Mutating a nanobody against a bacterial short-chain dehydrogenase

The target is a bacterial short-chain dehydrogenase: MALSADLTGRVAVVTGASSGIGRHFCGLLADSGATVVAAARRTERLAGLRRPDGRIIPETCDVTVTDDCERVVDRAAELGGPHILVNAAGFGDAVPALEHPVEEFRRTLDVDLTATFEMSVLAARAMDGRGGSIVNIASILGLVGSWPVTQAAYCAAKGGVVNLTRQLGAEWAEKDVRVNAIAPGWFPSEQTEEMLAREDSIRWLRRNTPMRRVGRLEELDGALLLLVDDASGFITGQTIAVDGGWTAR

The starting nanobody, numbered sequentially along its chain, is the first reference: QVQLVESGGGPVEAGGSLRLSCAASGRTVDIYAMAWFRQAPGKEREFLSVLNLDYDHASIADSVKGRFTMSRDPAKITVYLQMNGLKPEDTAVYYCAATESDFFFFPRLVEGYDDWGQGTQVTVSS

The two are predicted to dock like this:
Amino acid sequence: MALSADLTGRVAVVTGASSGIGRHFCGLLADSGATVVAAARRTERLAGLRRPDGRIIPETCDVTVTDDCERVVDRAAELGGPHILVNAAGFGDAVPALEHPVEEFRRTLDVDLTATFEMSVLAARAMDGRGGSIVNIASILGLVGSWPVTQAAYCAAKGGVVNLTRQLGAEWAEKDVRVNAIAPGWFPSEQTEEMLAREDSIRWLRRNTPMRRVGRLEELDGALLLLVDDASGFITGQTIAVDGGWTAR
Amino acid sequence: QVQLVESGGGPVEAGGSLRLSCAASGRTVDIYAMAWFRQAPGKEREFLSVLNLDYDHASIADSVKGRFTMSRDPAKITVYLQMNGLKPEDTAVYYCAATESDFFFFPRLVEGYDDWGQGTQVTVSS
Repeated sequence: MALSADLTGRVAVVTGASSGIGRHFCGLLADSGATVVAAARRTERLAGLRRPDGRIIPETCDVTVTDDCERVVDRAAELGGPHILVNAAGFGDAVPALEHPVEEFRRTLDVDLTATFEMSVLAARAMDGRGGSIVNIASILGLVGSWPVTQAAYCAAKGGVVNLTRQLGAEWAEKDVRVNAIAPGWFPSEQTEEMLAREDSIRWLRRNTPMRRVGRLEELDGALLLLVDDASGFITGQTIAVDGGWTAR
Repeated sequence: QVQLVESGGGPVEAGGSLRLSCAASGRTVDIYAMAWFRQAPGKEREFLSVLNLDYDHASIADSVKGRFTMSRDPAKITVYLQMNGLKPEDTAVYYCAATESDFFFFPRLVEGYDDWGQGTQVTVSS
């Protein structure tokens, strides 16, 4: 039996909606009854999210452009929300730190961290008087460093997201705006487990995950539904690692 | 499902330049990232560069940094590899690759890519 939530009448905003986790969560929230404003840069990838029930509404959005972020939140407000924000926009850049141009470091922070902050502020203002739930997609690499793959900018950005979640959860508690994070481990969105098992690097990931496998996208569902549901009204400022035990040791 | 066609290869003198193109067709909406690899005779495929299409961010291998640049046509799913200061050791078959996956992405690994072009030969004479 799967965990479920009834989000009928709720309006969610999901950034990074063309990405694996963001795309998956759009479907999960819509399946749970929410109307989803699905935001991402590439309009053509958003068109594939449309559903016969009309619950997924694509919006072109570069999260580093303030006007785009405002338009996305305004669209959710026109629909009676937002009630839920999922900050899933982000990317990694696997570059050795000694060879990482600082402007590229800044670019990762702009997308993964600064945009998370700006979207959260805009959503929280639109939640005034009502409250809501903000779920940031962090990473296990916001909790521990990355080795042997070098990703200093990503680790820094996701570490920032973890503590920003803590800060905004505390700061907005009196406004009934809860802010929490999911820290995923290793989840292949379109790759098969057999392909993953054939490479030394991928086999190393399996060996070093206590559960001895990578996750499946649906294994993130429980954390999201838990955090957005009204039953979790006393949970804020927290980060839930969904990582097969990676960060537990 | 996604077809990738490289062009722009051929013979070139050492110190010269070439611009490779890779045109994507088919279900291009599903492409998250596109990359360039090369394979010299008797060697494994070598990662050169990747462009993340969702965030318009390029990364390039140290071995060619400063000489090679990856870019895209903003109007269509076509990526380019500009190669300057070519050397005889750059002689290889150059491959374009694409992936739909943004999660668990290992851009340096051949296995991270779902679709491949047929390759285009670059031959640098001394």

Nothing here is measured in a lab: every structure and effect is a computational prediction.

Round 1. With Tyr32Trp in CDR1, binding is expected to decrease relative to the reference. The tyrosine only grazes target Arg42, Arg45 and Phe91, while the larger tryptophan packs on Ser19. Binder Asp56 also gains a salt bridge to target Arg41, so the contacts do not explain the decline.

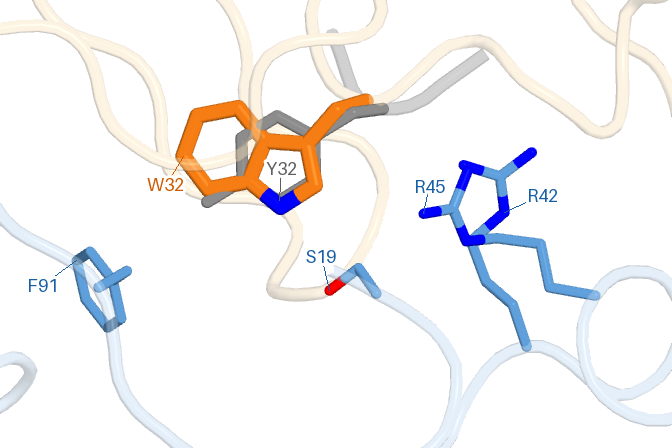
Tyr32Trp, with the old side chain gray, the new one orange, and target Ser19, Arg42, Arg45 and Phe91 blue. Throughout, dashed lines are the polar contacts of just the one model drawn; the description keeps to bonds found in a majority of the models.

Round 2. Predicted affinity after His57Val in CDR2 stands about level with the reference, which is kept. Histidine lies against target Phe91, Asp93 and Glu104 and hydrogen-bonds to Asp93. Valine keeps Phe91 and adds Arg107, suggesting that nonpolar packing can stand in for that bond.

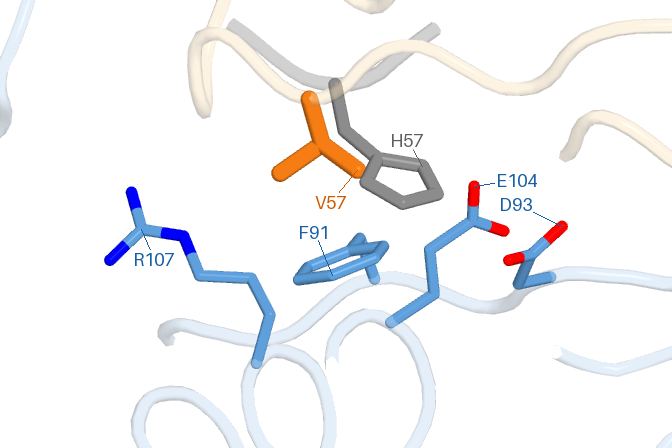
His57Val with target Phe91, Asp93, Glu104 and Arg107.

Round 3. Asp114Gly in CDR3 is modeled next, and it appears to enhance binding, becoming the reference. The aspartate has no steady contact and glycine merely brushes target Met195, but binder Phe105 now packs on target Val149 and Trp204. Glycine's flexibility may let the loop settle against this hydrophobic surface.

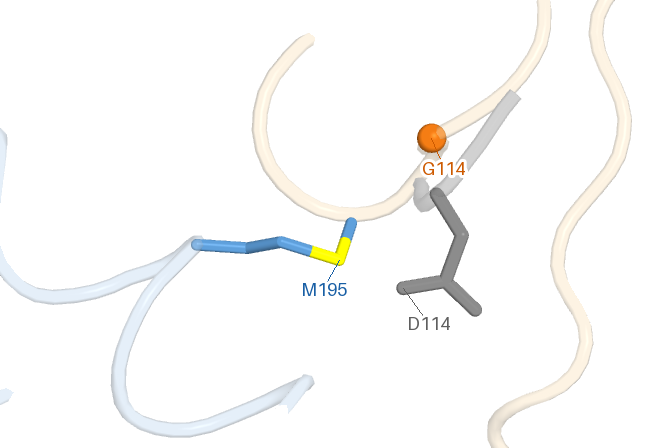
Asp114Gly with target Met195.

Round 4. Once Asn52Met enters CDR2, binding is expected to weaken. Methionine packs on target Phe91, which asparagine hardly reaches, but binder Asp54 loses a hydrogen bond to target Ser19 and binder Phe105 leaves Trp204. The longer side chain may disturb the surrounding fit.

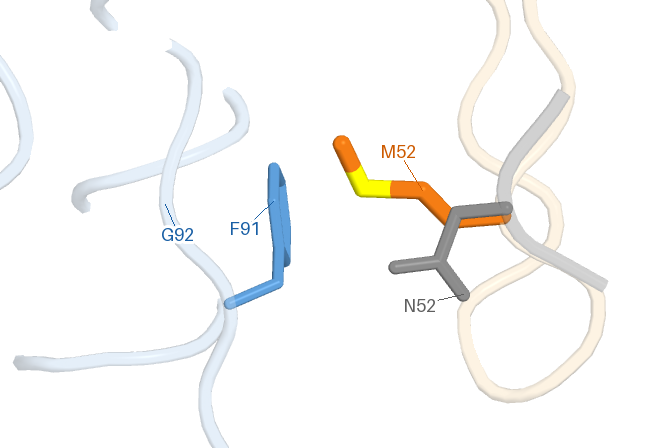
Asn52Met with target Phe91 and Gly92.

Round 5. Predicted affinity after Tyr55Gln/Asp102Asn falls far below the reference. Binder Tyr55 normally rests on target Ala89, Gly90, Phe91 and Val111 and hydrogen-bonds to the Gly90 backbone, while binder Asp102 bonds to the Gly20 backbone. The variant has no reliable placement, and the loss of the ring cannot be separated from that of the charge.

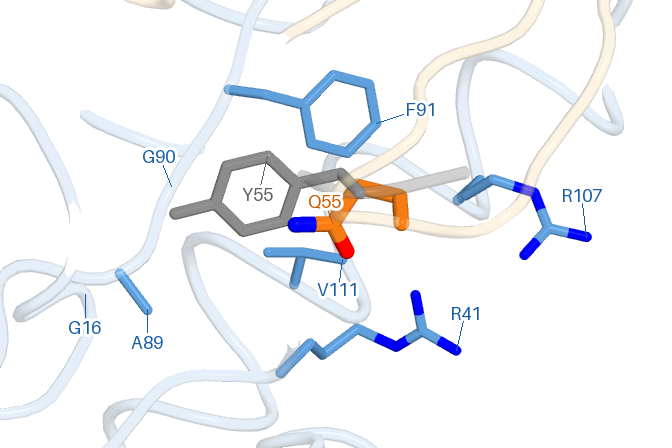
Tyr55Gln with target Ala89, Gly90, Phe91, Arg107 and Val111.

Round 6. Modeled alone, Asp102Leu in CDR3 appears to impair binding severely. Leucine packs on target Gly20 and Leu217 but cannot make aspartate's hydrogen bond, and binder Phe105 leaves target Val149 and Trp204. Exposed backbone in this glycine-rich target loop probably suits a carboxylate better than a hydrocarbon.

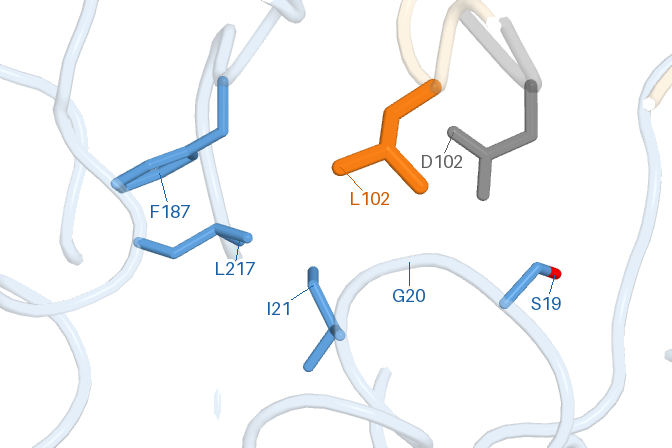
Asp102Leu with target Ser19, Gly20 and Leu217.

Round 7. With Val29Ala/His57Thr/Gly114Asp, binding is expected to drop sharply. Alanine loses valine's packing on target Arg45, threonine gives up the bond to Asp93, and the restored aspartate packs on Gln191. Binder Phe103 also leaves target Trp186 and Leu196. Undoing round 3 plausibly contributes, but no mutation is isolated.

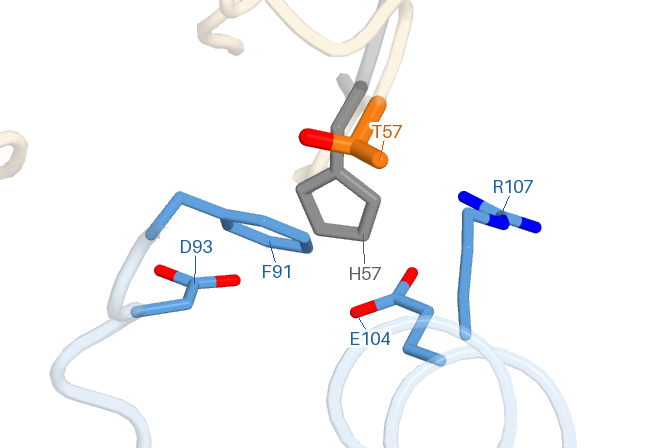
His57Thr with target Phe91, Asp93, Glu104 and Arg107.

Round 8. Predicted affinity after Ile31Ala/Tyr113Trp stands far below the reference. Binder Ile31 bonds to target Arg42 through its backbone, which alanine could also do, and binder Tyr113 only skims target Met195. The variant cannot be placed with confidence, and these contacts do not say why.

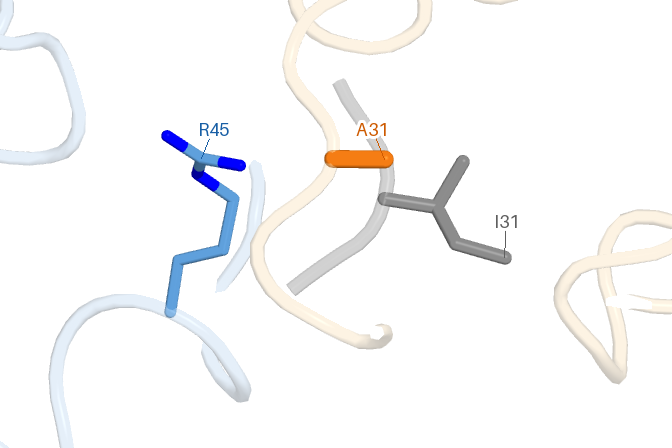
Ile31Ala with target Arg45.

Round 9. Ser101Thr/Phe106Arg/Arg108Tyr, all in CDR3, appears in the model to impair binding. Threonine preserves serine's hydrogen bond to target Thr192. Arginine trades phenylalanine's packing on target Leu196 and Ser201 for Val149, and Tyr108 finds no steady partner. A charge on this largely nonpolar surface is one possible cause.

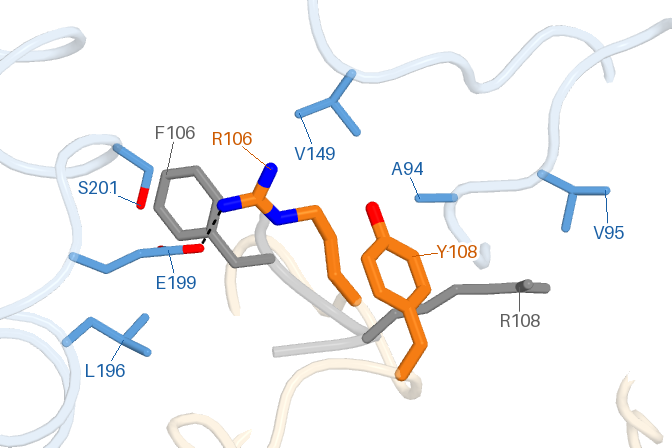
Phe106Arg and Arg108Tyr with target Ala94, Val95, Val149, Leu196 and Ser201.

Round 10. With Ser101Trp/Phe103Leu, binding is expected to decrease. Tryptophan swaps the bond to target Thr192 for one to Gln191. Phenylalanine's broad packing on target Trp186, Pro188, Thr192, Leu196 and Leu205 shrinks to leucine's light touch on Thr192. Neighboring binder residues lose contacts too, so the pair may shift CDR3.

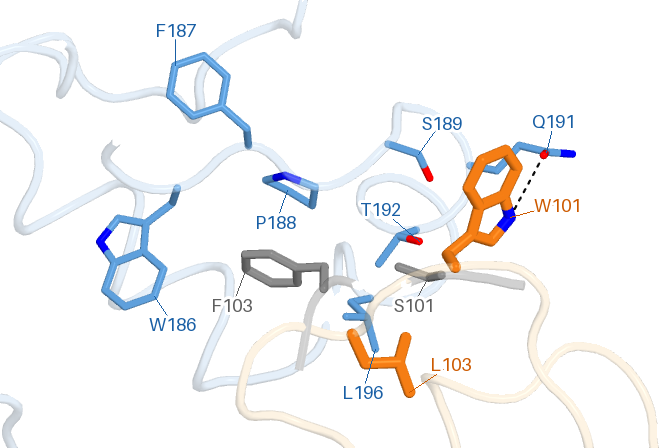
Ser101Trp and Phe103Leu with target Trp186, Pro188, Gln191, Thr192 and Leu196.

Round 11. Predicted affinity after Val29Tyr/Asp102Thr lies far below the reference. Tyrosine keeps the backbone bond to target Arg45 but no longer packs on it. Threonine touches target Gly20 without aspartate's hydrogen bond, and binder Ser101 leaves target Thr192. This echoes round 6, though Tyr29 may share the cost.

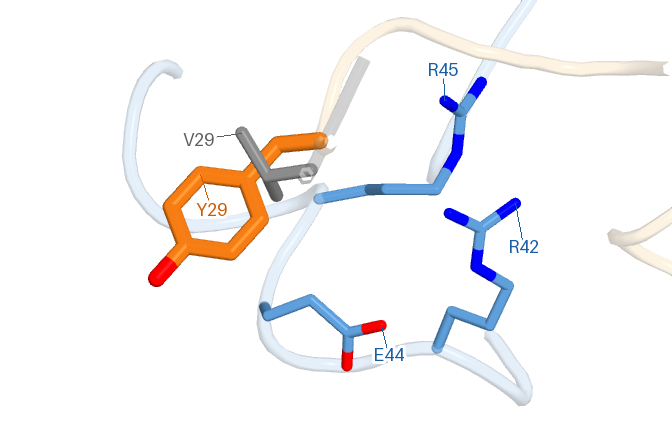
Val29Tyr with target Arg42, Glu44 and Arg45.

Round 12. Tyr32Asn, when modeled, appears to weaken binding. Asparagine adds a hydrogen bond to target Arg45, but binder Asp54 stops packing on that arginine. Since both larger and smaller replacements fare worse, tyrosine may help shape the site despite its faint contacts.

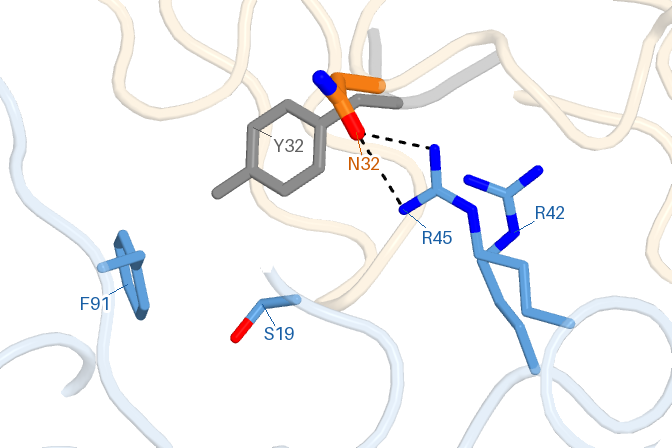
Tyr32Asn with target Ser19, Arg42, Arg45 and Phe91.

Round 13. With Glu100Pro/Phe104Ile/Phe106Leu in CDR3, binding is expected to increase, and all three enter the reference. Proline packs on target Gln191 and Met195, where glutamate barely reaches Gln191. Isoleucine nestles against target Gly92, Asp93, Ala94 and Gln151, whereas Phe104 has no steady partner. Leucine keeps target Leu196 and exchanges Ser201 for Met195. Binder Arg108 gains a salt bridge to target Asp93, although binder Asp102 loses its Gly20 bond. Compact nonpolar side chains seem to fit better, but the credit belongs to the set.

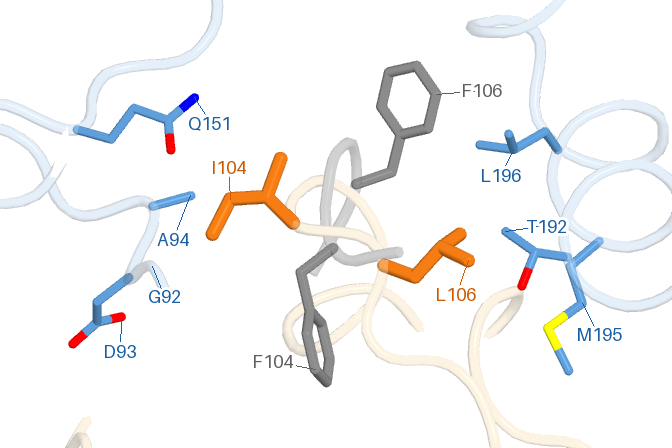
Phe104Ile and Phe106Leu with target Gly92, Asp93, Ala94, Gln151, Met195 and Leu196.

Round 14. Predicted affinity after Ile31Gln/Asp54Phe falls far below the reference, with no dependable binding geometry. Binder Asp54 forms salt bridges with target Arg42 and Arg45, which the backbone of binder Ile31 also engages. Phenylalanine cannot pair with these charges, a likely cost, though Gln31 may matter too.

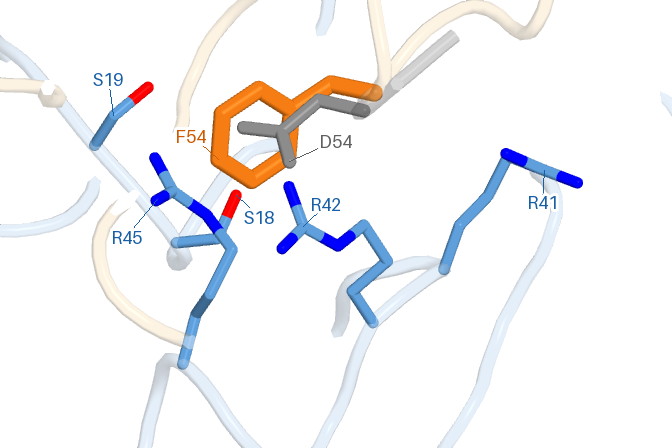
Asp54Phe, overlaid on the earlier design's pose, with target Ser18, Arg41, Arg42 and Arg45.

Round 15. The model of Tyr55Leu/Ser101His suggests severely impaired binding and leaves the nanobody's position uncertain. Leucine lacks the ring that lies on target Phe91 and the hydroxyl that could bond to Gly90, while histidine replaces a small partner of target Thr192. As in round 5, Tyr55 is implicated but not isolated.

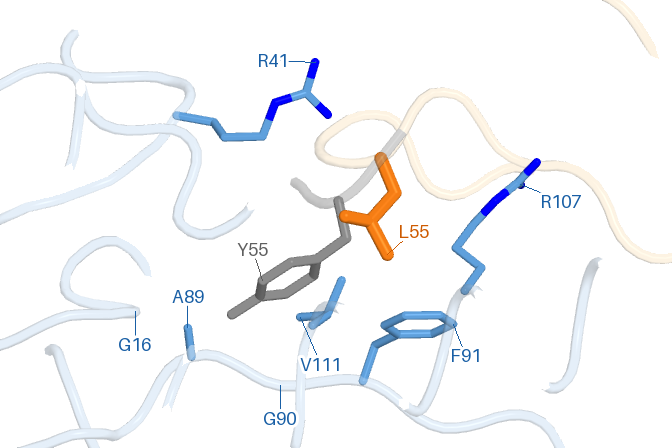
Tyr55Leu with target Ala89, Gly90, Phe91, Arg107 and Val111.

Round 16. With Leu53Glu/Gly112Met, binding is expected to decrease greatly, and no trustworthy pose emerges. Binder Leu53 packs on target Arg42, and binder Gly112 brushes target Met195. Glutamate might seem to suit an arginine, but it may sacrifice nonpolar packing, or methionine may crowd CDR3.

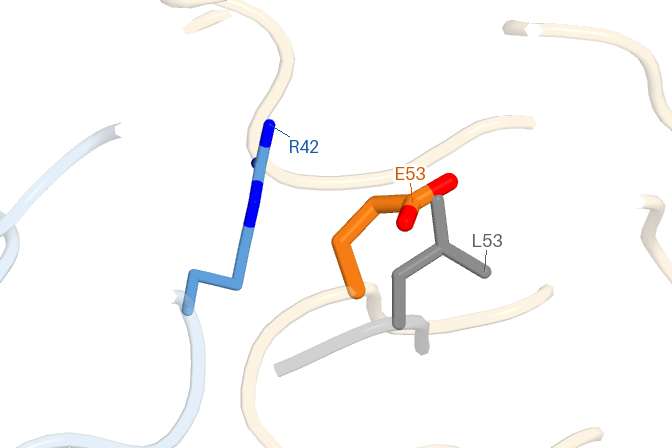
Leu53Glu with target Arg42.

Round 17. Predicted affinity after Phe103Leu/Pro107Leu stands above the reference, and both are kept. Leu103 retains only target Pro188 from phenylalanine's broad patch, and Leu107 grazes target Gly92 where proline has no steady contact. Binder Ile104 gains target Tyr154, and binder Glu111 gains Leu196. The direct contacts do not explain the gain, which may come from a reshaped loop. Phe103Leu also appears in round 10, so its companions evidently matter.

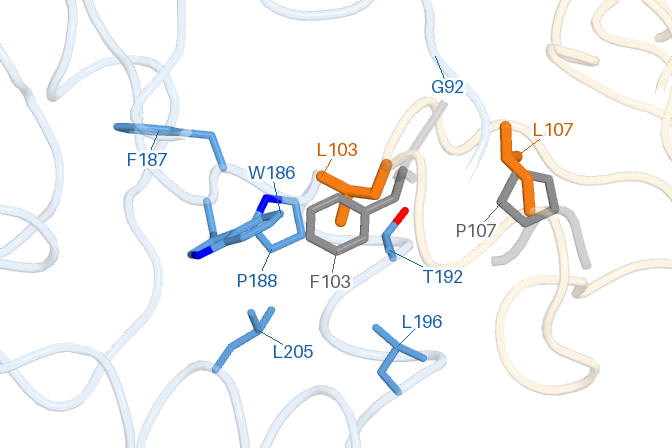
Phe103Leu and Pro107Leu with target Gly92, Trp186, Pro188, Leu196 and Leu205.

The best design carries Glu100Pro/Phe103Leu/Phe104Ile/Phe106Leu/Pro107Leu/Asp114Gly, all in CDR3, and is predicted to bind far better than the start, with a confidently modeled interface: QVQLVESGGGPVEAGGSLRLSCAASGRTVDIYAMAWFRQAPGKEREFLSVLNLDYDHASIADSVKGRFTMSRDPAKITVYLQMNGLKPEDTAVYYCAATPSDLIFLLRLVEGYGDWGQGTQVTVSS

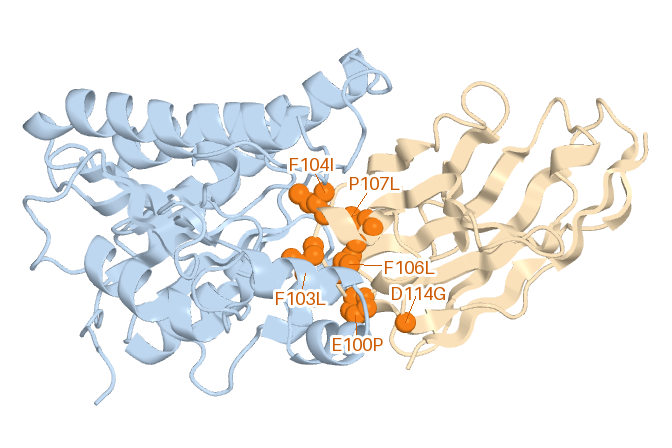
The final complex, with the target pale blue, the binder pale orange and the mutated side chains as orange spheres.

The predictions favor keeping CDR1 and CDR2 largely intact. Binder Val29, Ile31 and Leu53 meet target Arg42 and Arg45, acidic Asp54 pairs with both, and aromatic Tyr55 lies on target Gly90 and Phe91. Evidence for these positions comes from combined mutations. Single mutations support keeping binder Tyr32, Asn52 and Asp102, while position 57 tolerates valine.

In CDR3, the predictions favor glycine at 114 and, as sets, proline at 100 with aliphatic residues at 103, 104, 106 and 107. Binder Ile104 fits between target Gly92 to Ala94 and Tyr154, Phe105 covers target Val149, Trp186 and Leu205, Leu106 meets target Leu196, and Arg108 pairs with target Asp93. Variants with bulk at binder position 101 or a charge at 106 fare worse, though neither is tested alone. The predictions also argue against adding a single contact at the expense of the neighbors' fit.